# Side-chain variants of a minibinder against a flavin reductase like protein

A site built largely from loops poses a mixed chemical problem. Exposed backbone groups and acidic side chains lie beside nonpolar patches, and a binder has to cover the patches while compensating any polar group that it removes from water. The site considered here belongs to a flavin reductase like domain-containing protein from Actinomycetes.

Target sequence: MTGIQAAESAHADLKQHFQDAFGRVAATVGIIGVCDEHGDMHGMTATAISSLSNDPPSLIALLNHENQTFRTICERKRFSVNFLSAGSAGSEELAYQLSRPGQSKLIDTEHLDWPAGWPIPALRHATATLVCDLDDCIPQFTHRILVGRITHVRTSEGPANPLLYLQRRFQRLTA

Starting 64-residue minibinder: MKPKTEEQVEKNVESGKDNPLGQKLYGRYLLRLFQSGKMSKEKVMELLERMNLDLAKEYEAKMQ

This is the structural model for those sequences.
């Protein structure tokens, strides 16, 4: 029996190994936004967002409990998912701002567009924005699993140029 | 990030003007554009009046 693999996993900092493994998995960078009762947009950066179903159109997002934005989402029952473009000036700066502890979570109006007939605004930097009604909010460990039913969609014109996160750095497709 | 053009601001105001949250969002934004010298008082008042006449009166007092 080789003890190297089992012993190292059991005695190594499993948390560090977990982080190293997921550092090798490219993720899209998104901003989850919510409009409060005063008209201010709050956001948080998220890299754990996935489509769920096409019938009905739906998605899942994983939000850490330490960021309190989920409380506003649960109260308002509506949120946006804004997948950022690498080609838009300010995308990385906004993603960094909304991911940092101690930084403002308010989204400056300069980053926002209001599409006609939409209930909340979209980010100007997004290659795709999806507005969701909150269908479910499931606590698990340190996170909330949000299930969103999609009600509005806007995609950018032209080829997608997504902002990515890989090896703890913002990245973009090169070719 | 590039600042919004005046045309872009007008489009956003028009799209959000019937939503009370949009009025709050763009009312504060328009006041900031005036205070920073990026838009004239006359233009800001025109856009505010398109959204909500009572809001426009309230904000005019703040542009002293």

All structures and binding outcomes described here were predicted by computation, and none came from an assay. The binder met the target through its N-terminal loop, its first two helices and the loop between them. Each design was made from, and compared with, the incumbent, meaning the best design up to that point.

## Design 1: L21Q

L21Q, in binder helix 2, was predicted to be neutral. The leucine had rested against target C35, E37 and G39, and glutamine kept those contacts while adding a hydrogen bond to the E37 backbone. Binder N12 and S15 also gained packing against target W114. These additions brought no clear advantage, perhaps because burying an amide has its own cost, and the starting design remained the incumbent.

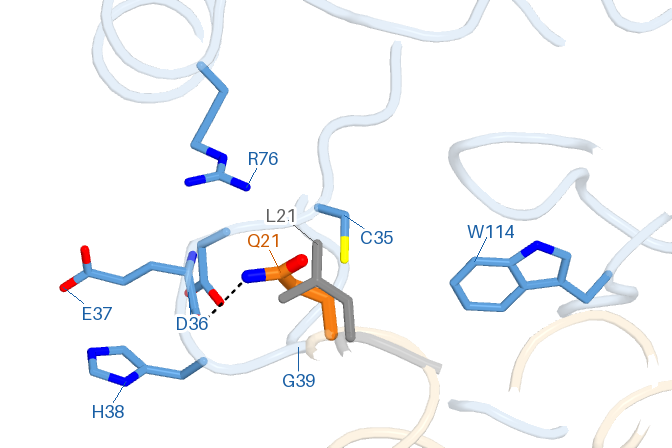
L21Q near target C35, E37 and G39, with the old side chain in gray, the new one in orange and target residues in blue. Only one of the repeated predictions is pictured each time, with dashes for its possible hydrogen bonds; the description keeps to bonds found in a majority of the models.

## Design 2: Y29H

The helix 2 mutation Y29H came out behind in the prediction. Tyrosine had lain against target T109 and E110 and formed a hydrogen bond to E110. The histidine variant could not be placed reliably, so its contacts were unknown. A smaller ring may have been unable to cover the same surface and still reach the glutamate.

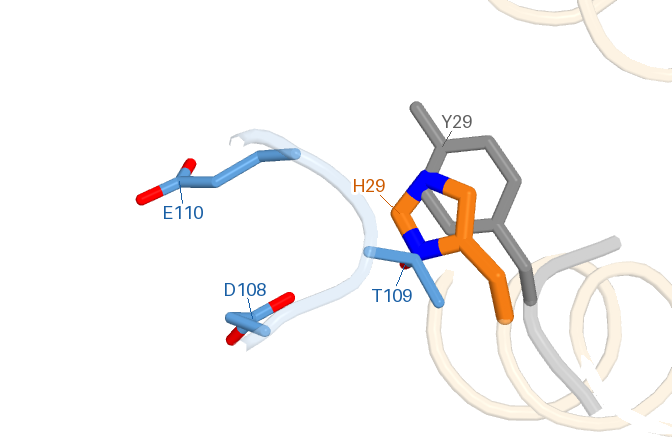
Y29H with target D108, T109 and E110.

## Design 3: Y29F

At the same position, Y29F was predicted to be strongly deleterious. Phenylalanine retained the ring but lacked the hydroxyl needed for a side-chain hydrogen bond to target E110, and no dependable binding geometry emerged. Together with the milder loss for polar histidine, this suggested that a well-placed hydrogen-bonding group mattered here.

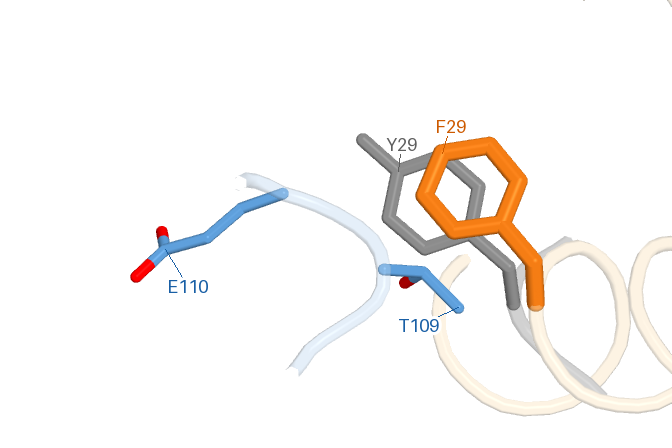
Y29F beside target T109 and E110.

## Design 4: S15T

S15T, in binder helix 1, came out far behind in the prediction. Serine had hydrogen-bonded to the backbone of target W114, whereas the arrangement of the threonine complex was uncertain. Both residues carry a hydroxyl, so the likely difficulty was the extra methyl on the beta carbon, which could crowd the target loop or sit poorly in the helix.

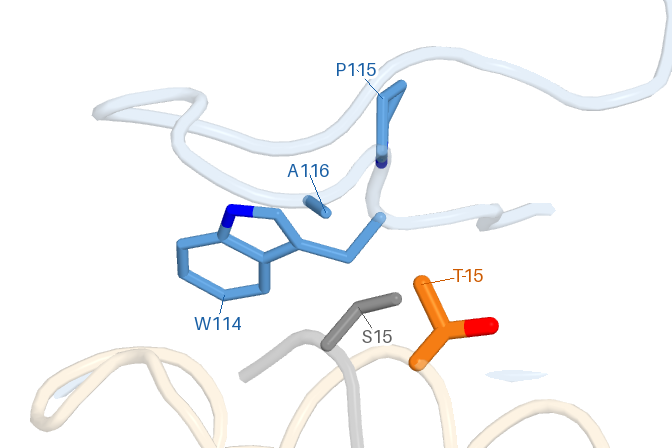
S15T with target W114, P115 and A116.

## Design 5: L21F

The prediction for L21F, in helix 2, was severely damaging. Leucine had fitted against target C35, E37 and G39, but the phenylalanine variant had no trustworthy placement. Since flexible glutamine had been tolerated, a broad, rigid ring was plausibly too bulky for this space.

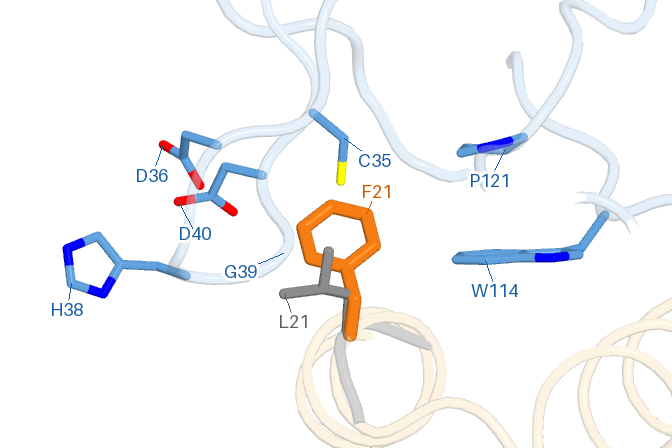
L21F laid onto the earlier design's pose, near target C35, G39, W114 and P121.

## Design 6: L21I

L21I was predicted to be deleterious. Whether the contacts with target C35, E37 and G39 survived could not be judged, because the modelled complex was unreliable. Isoleucine matches leucine in size but branches at the beta carbon, closer to the backbone, which pointed to shape as the cause.

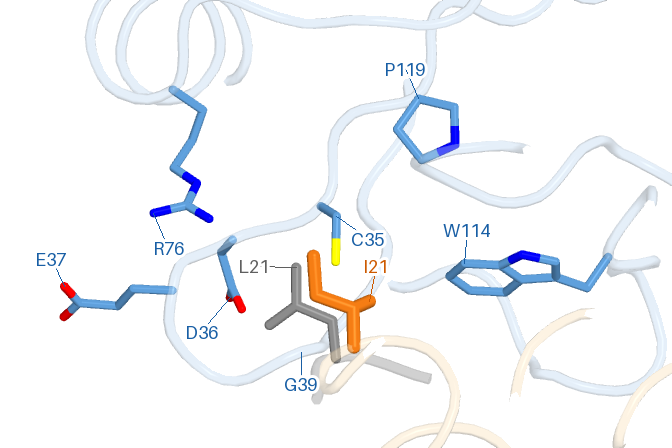
L21I among target C35, E37, G39 and W114.

## Design 7: L33V

Further along helix 2, L33V was predicted to be tolerated, with no real gain. Leucine had only grazed target E110, and valine made no persistent contact with the target. This peripheral position apparently had little to lose, and the starting design stayed the incumbent.

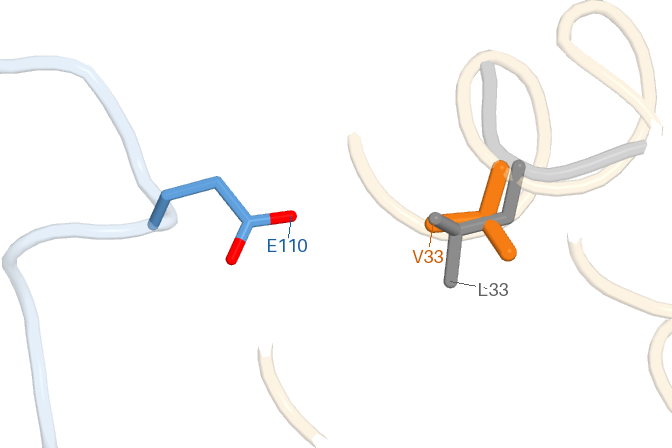
L33V and target E110.

## Design 8: S15N

S15N, in helix 1, was predicted to be strongly beneficial. Asparagine preserved serine's hydrogen bond to the backbone of target W114 and also settled against W114, P115 and A116. Its amide probably covered more of this loop without the beta branch that threonine had introduced.

Other contacts shifted too. Binder N12 gained a hydrogen bond to the target L112 backbone, while binder M1 lost contact with target H125 and binder K4 lost hydrogen bonds to target T109 and E110. The S15N design became the incumbent.

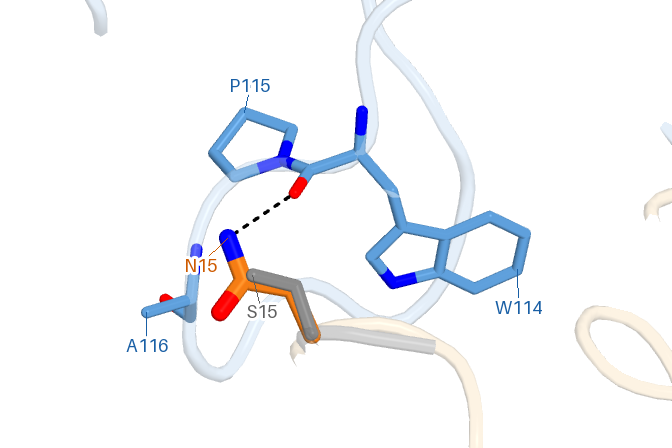
S15N alongside target W114, P115 and A116.

## Design 9: Y26W

Adding Y26W in helix 2 put the design far ahead in the prediction. Tryptophan touched the same target residues as tyrosine, T109 and W114, so the list of partners alone did not explain the gain. The larger indole may have filled the space between them more completely. Binder M1 also gained contacts with target E110, H111 and H125, while binder N12 lost its bond to the target L112 backbone. The new incumbent carried both S15N and Y26W.

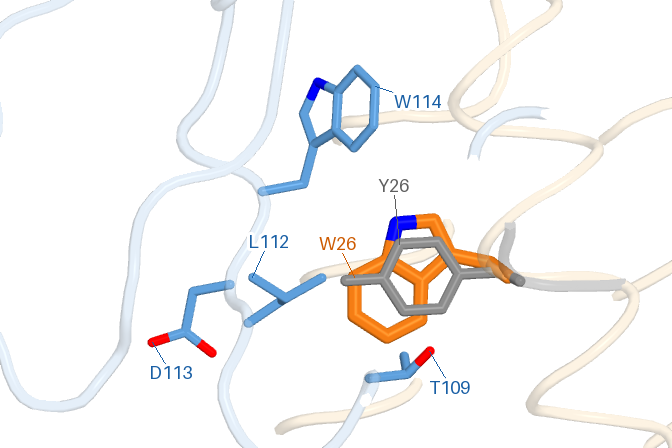
Y26W with target T109, L112, D113 and W114.

## Design 10: K24S

K24S, in helix 2, came out level with the incumbent in the prediction. Lysine had hydrogen-bonded to the backbone of target E37 and leaned on H38, whereas serine bonded to the H38 backbone. One polar contact with this loop seemed able to stand in for another. The mutation was not carried forward.

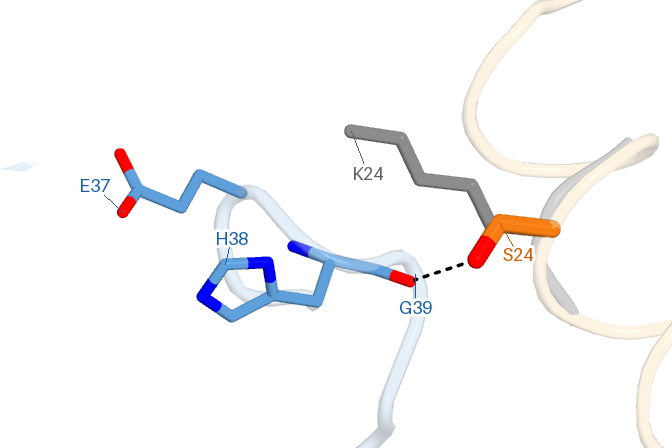
K24S near target E37, H38 and G39.

## Design 11: L21V

Shortening the helix 2 leucine with L21V was predicted to be highly damaging. Valine still touched target C35 and now met W114, but it lost E37 and G39. New contacts from binder M1 to target R124 and from binder R28 to the target G39 backbone did not compensate. The series at this position suggested a need for a medium-length side chain without a beta branch, which described both leucine and glutamine.

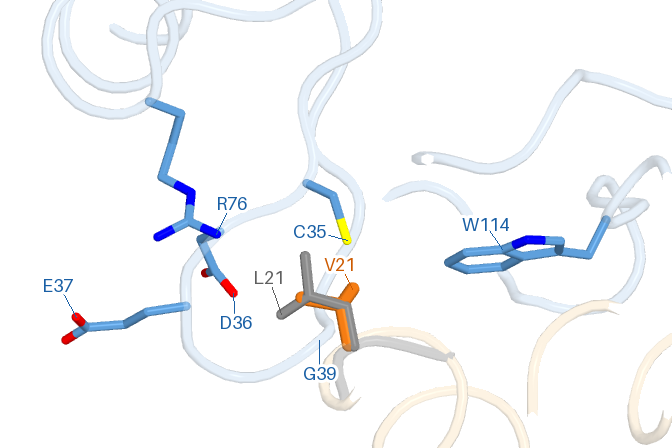
L21V with target C35, E37, G39 and W114.

## Design 12: L25Q

With L25Q, also in helix 2, the design fell behind in the prediction. In the incumbent, this leucine nestled among target T109, L112, W114 and P121. Glutamine retained only W114, and binder W26 lost its own contact with that tryptophan. A polar amide was probably a poor match for this largely nonpolar patch.

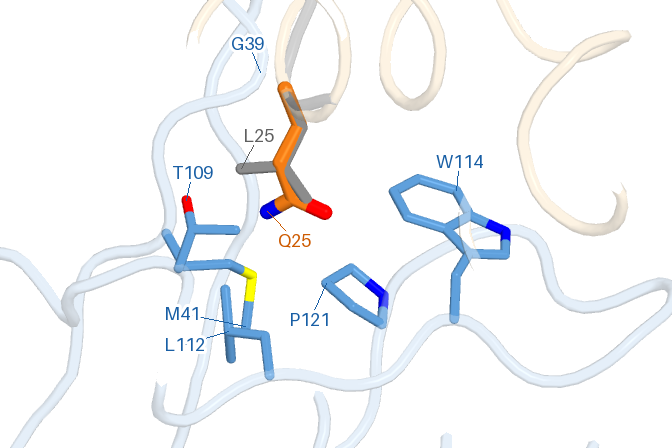
L25Q among target T109, L112, W114 and P121.

## Design 13: G16R

G16R, in helix 1, was predicted to be strongly deleterious. Glycine had made only glancing contact with target W114, and arginine pressed against it. Meanwhile binder K4, N12 and N15 lost their packing with target E110, D113 and W114, respectively, although K4 gained a hydrogen bond to the target T109 backbone. The long side chain may have wedged the helix away from the target loop.

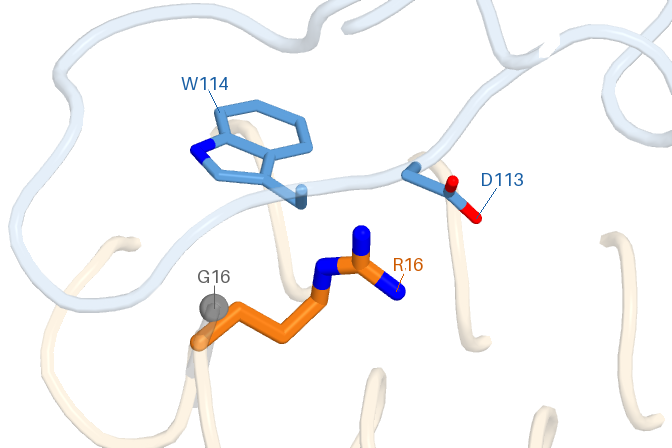
G16R beside target D113 and W114.

## Design 14: R28K

The helix 2 mutation R28K was neutral in the prediction. Lysine reproduced arginine's hydrogen bond to the target H38 backbone and its salt bridge with target D40, suggesting that either cation could serve. Binder L21 lost contact with target G39, and binder L25 with target L112 and W114, without an evident penalty. The incumbent kept its arginine.

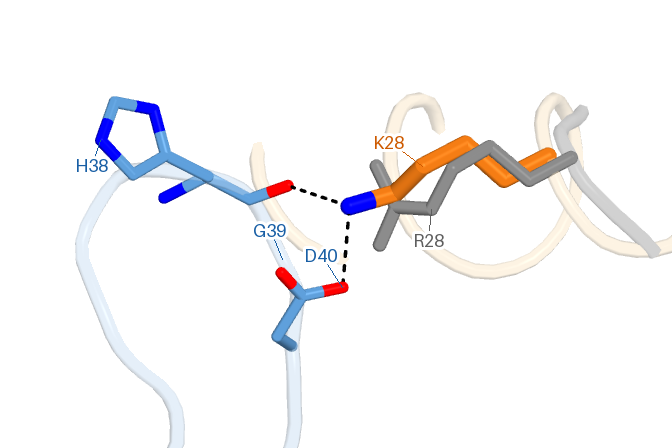
R28K with target H38, G39 and D40.

## Design 15: M1W

At the binder's N-terminus, M1W was predicted to be tolerated but no better. Methionine had touched target E110, H111 and H125. Tryptophan spread across target S88, L94, H111, L123 and H125 and hydrogen-bonded to the A89 backbone, while binder Q8 gained a hydrogen bond to target R124. The contacts did not explain why this broader footprint gave no advantage, and the mutation was not retained.

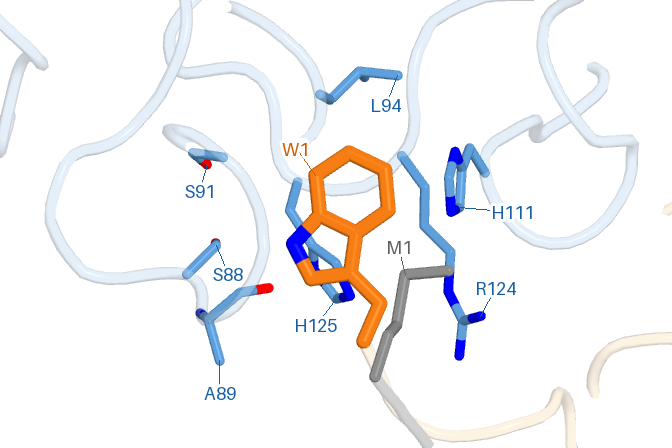
M1W near target S88, A89, L94, H111 and H125.

## Design 16: N15S

N15S, which restored serine in helix 1 while keeping Y26W, came out far behind in the prediction. Asparagine had bonded to the target W114 backbone and lain along W114, P115 and A116, whereas serine now touched only A116. This indicated that the predicted benefit of asparagine persisted alongside binder W26.

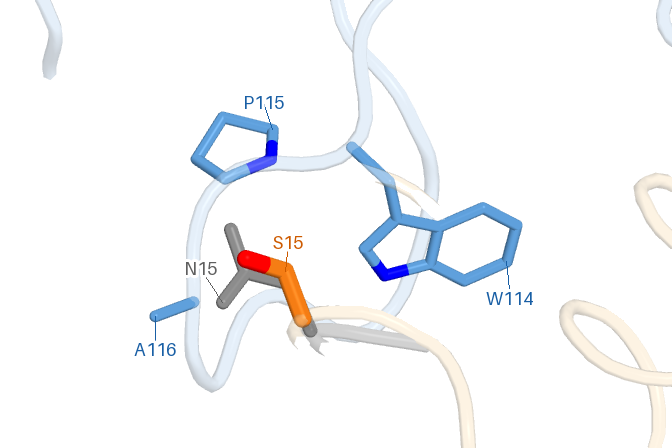
N15S with target W114, P115 and A116.

## Design 17: K2Q

K2Q, in the N-terminal loop, was predicted to be neutral. Both lysine and glutamine hydrogen-bonded to target R124 through their own backbone, which probably explained the indifference to the side chain. The incumbent was unchanged.

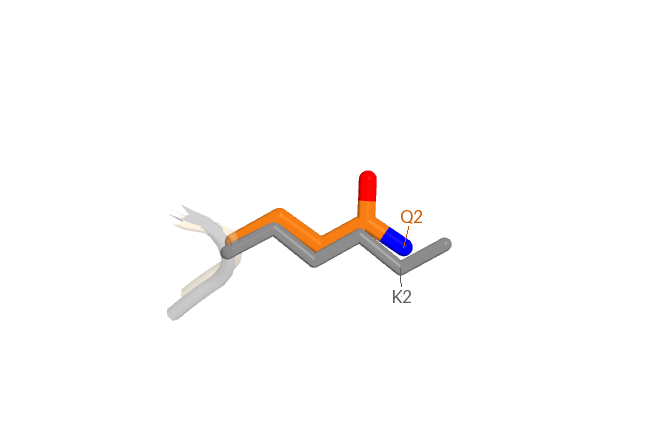
K2Q, with no target residue close enough to be drawn.

## The final design and what the target favored

The best design overall was design 9, which carried S15N and Y26W. It came out far ahead of the starting design in the prediction, and its interface was modelled with confidence.

Final sequence: MKPKTEEQVEKNVENGKDNPLGQKLWGRYLLRLFQSGKMSKEKVMELLERMNLDLAKEYEAKMQ

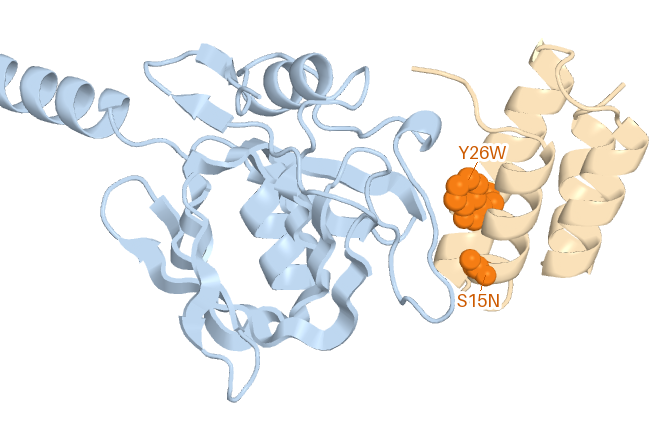
The whole final complex, with the target in pale blue, the binder in pale orange and the side chains from S15N and Y26W as orange spheres.

The predictions favored a binder that closely surrounded target W114 and satisfied the nearby backbone. In helix 1, this meant asparagine at position 15 against target W114, P115 and A116, with glycine preferred to arginine at 16. In helix 2, it meant leucine at 25 on the nonpolar patch, tryptophan at 26 against target T109 and W114, and leucine or glutamine at 21 beside target C35, E37 and G39.

Around this center, the predictions favored tyrosine at binder position 29, probably for its hydrogen bond to target E110. Either arginine or lysine at 28 paired with target D40. Binder K4, N12, N19 and R32 also made polar contacts, including a salt bridge from R32 to target D108, but these positions were never varied. Binder positions 1, 2, 24 and 33 accepted the replacements tried, without gain.

The changes to avoid, as predicted, were serine or threonine at binder position 15, a bulky residue such as arginine at 16, beta branching or an aromatic ring at 21, a polar amide at 25, and histidine or phenylalanine at 29.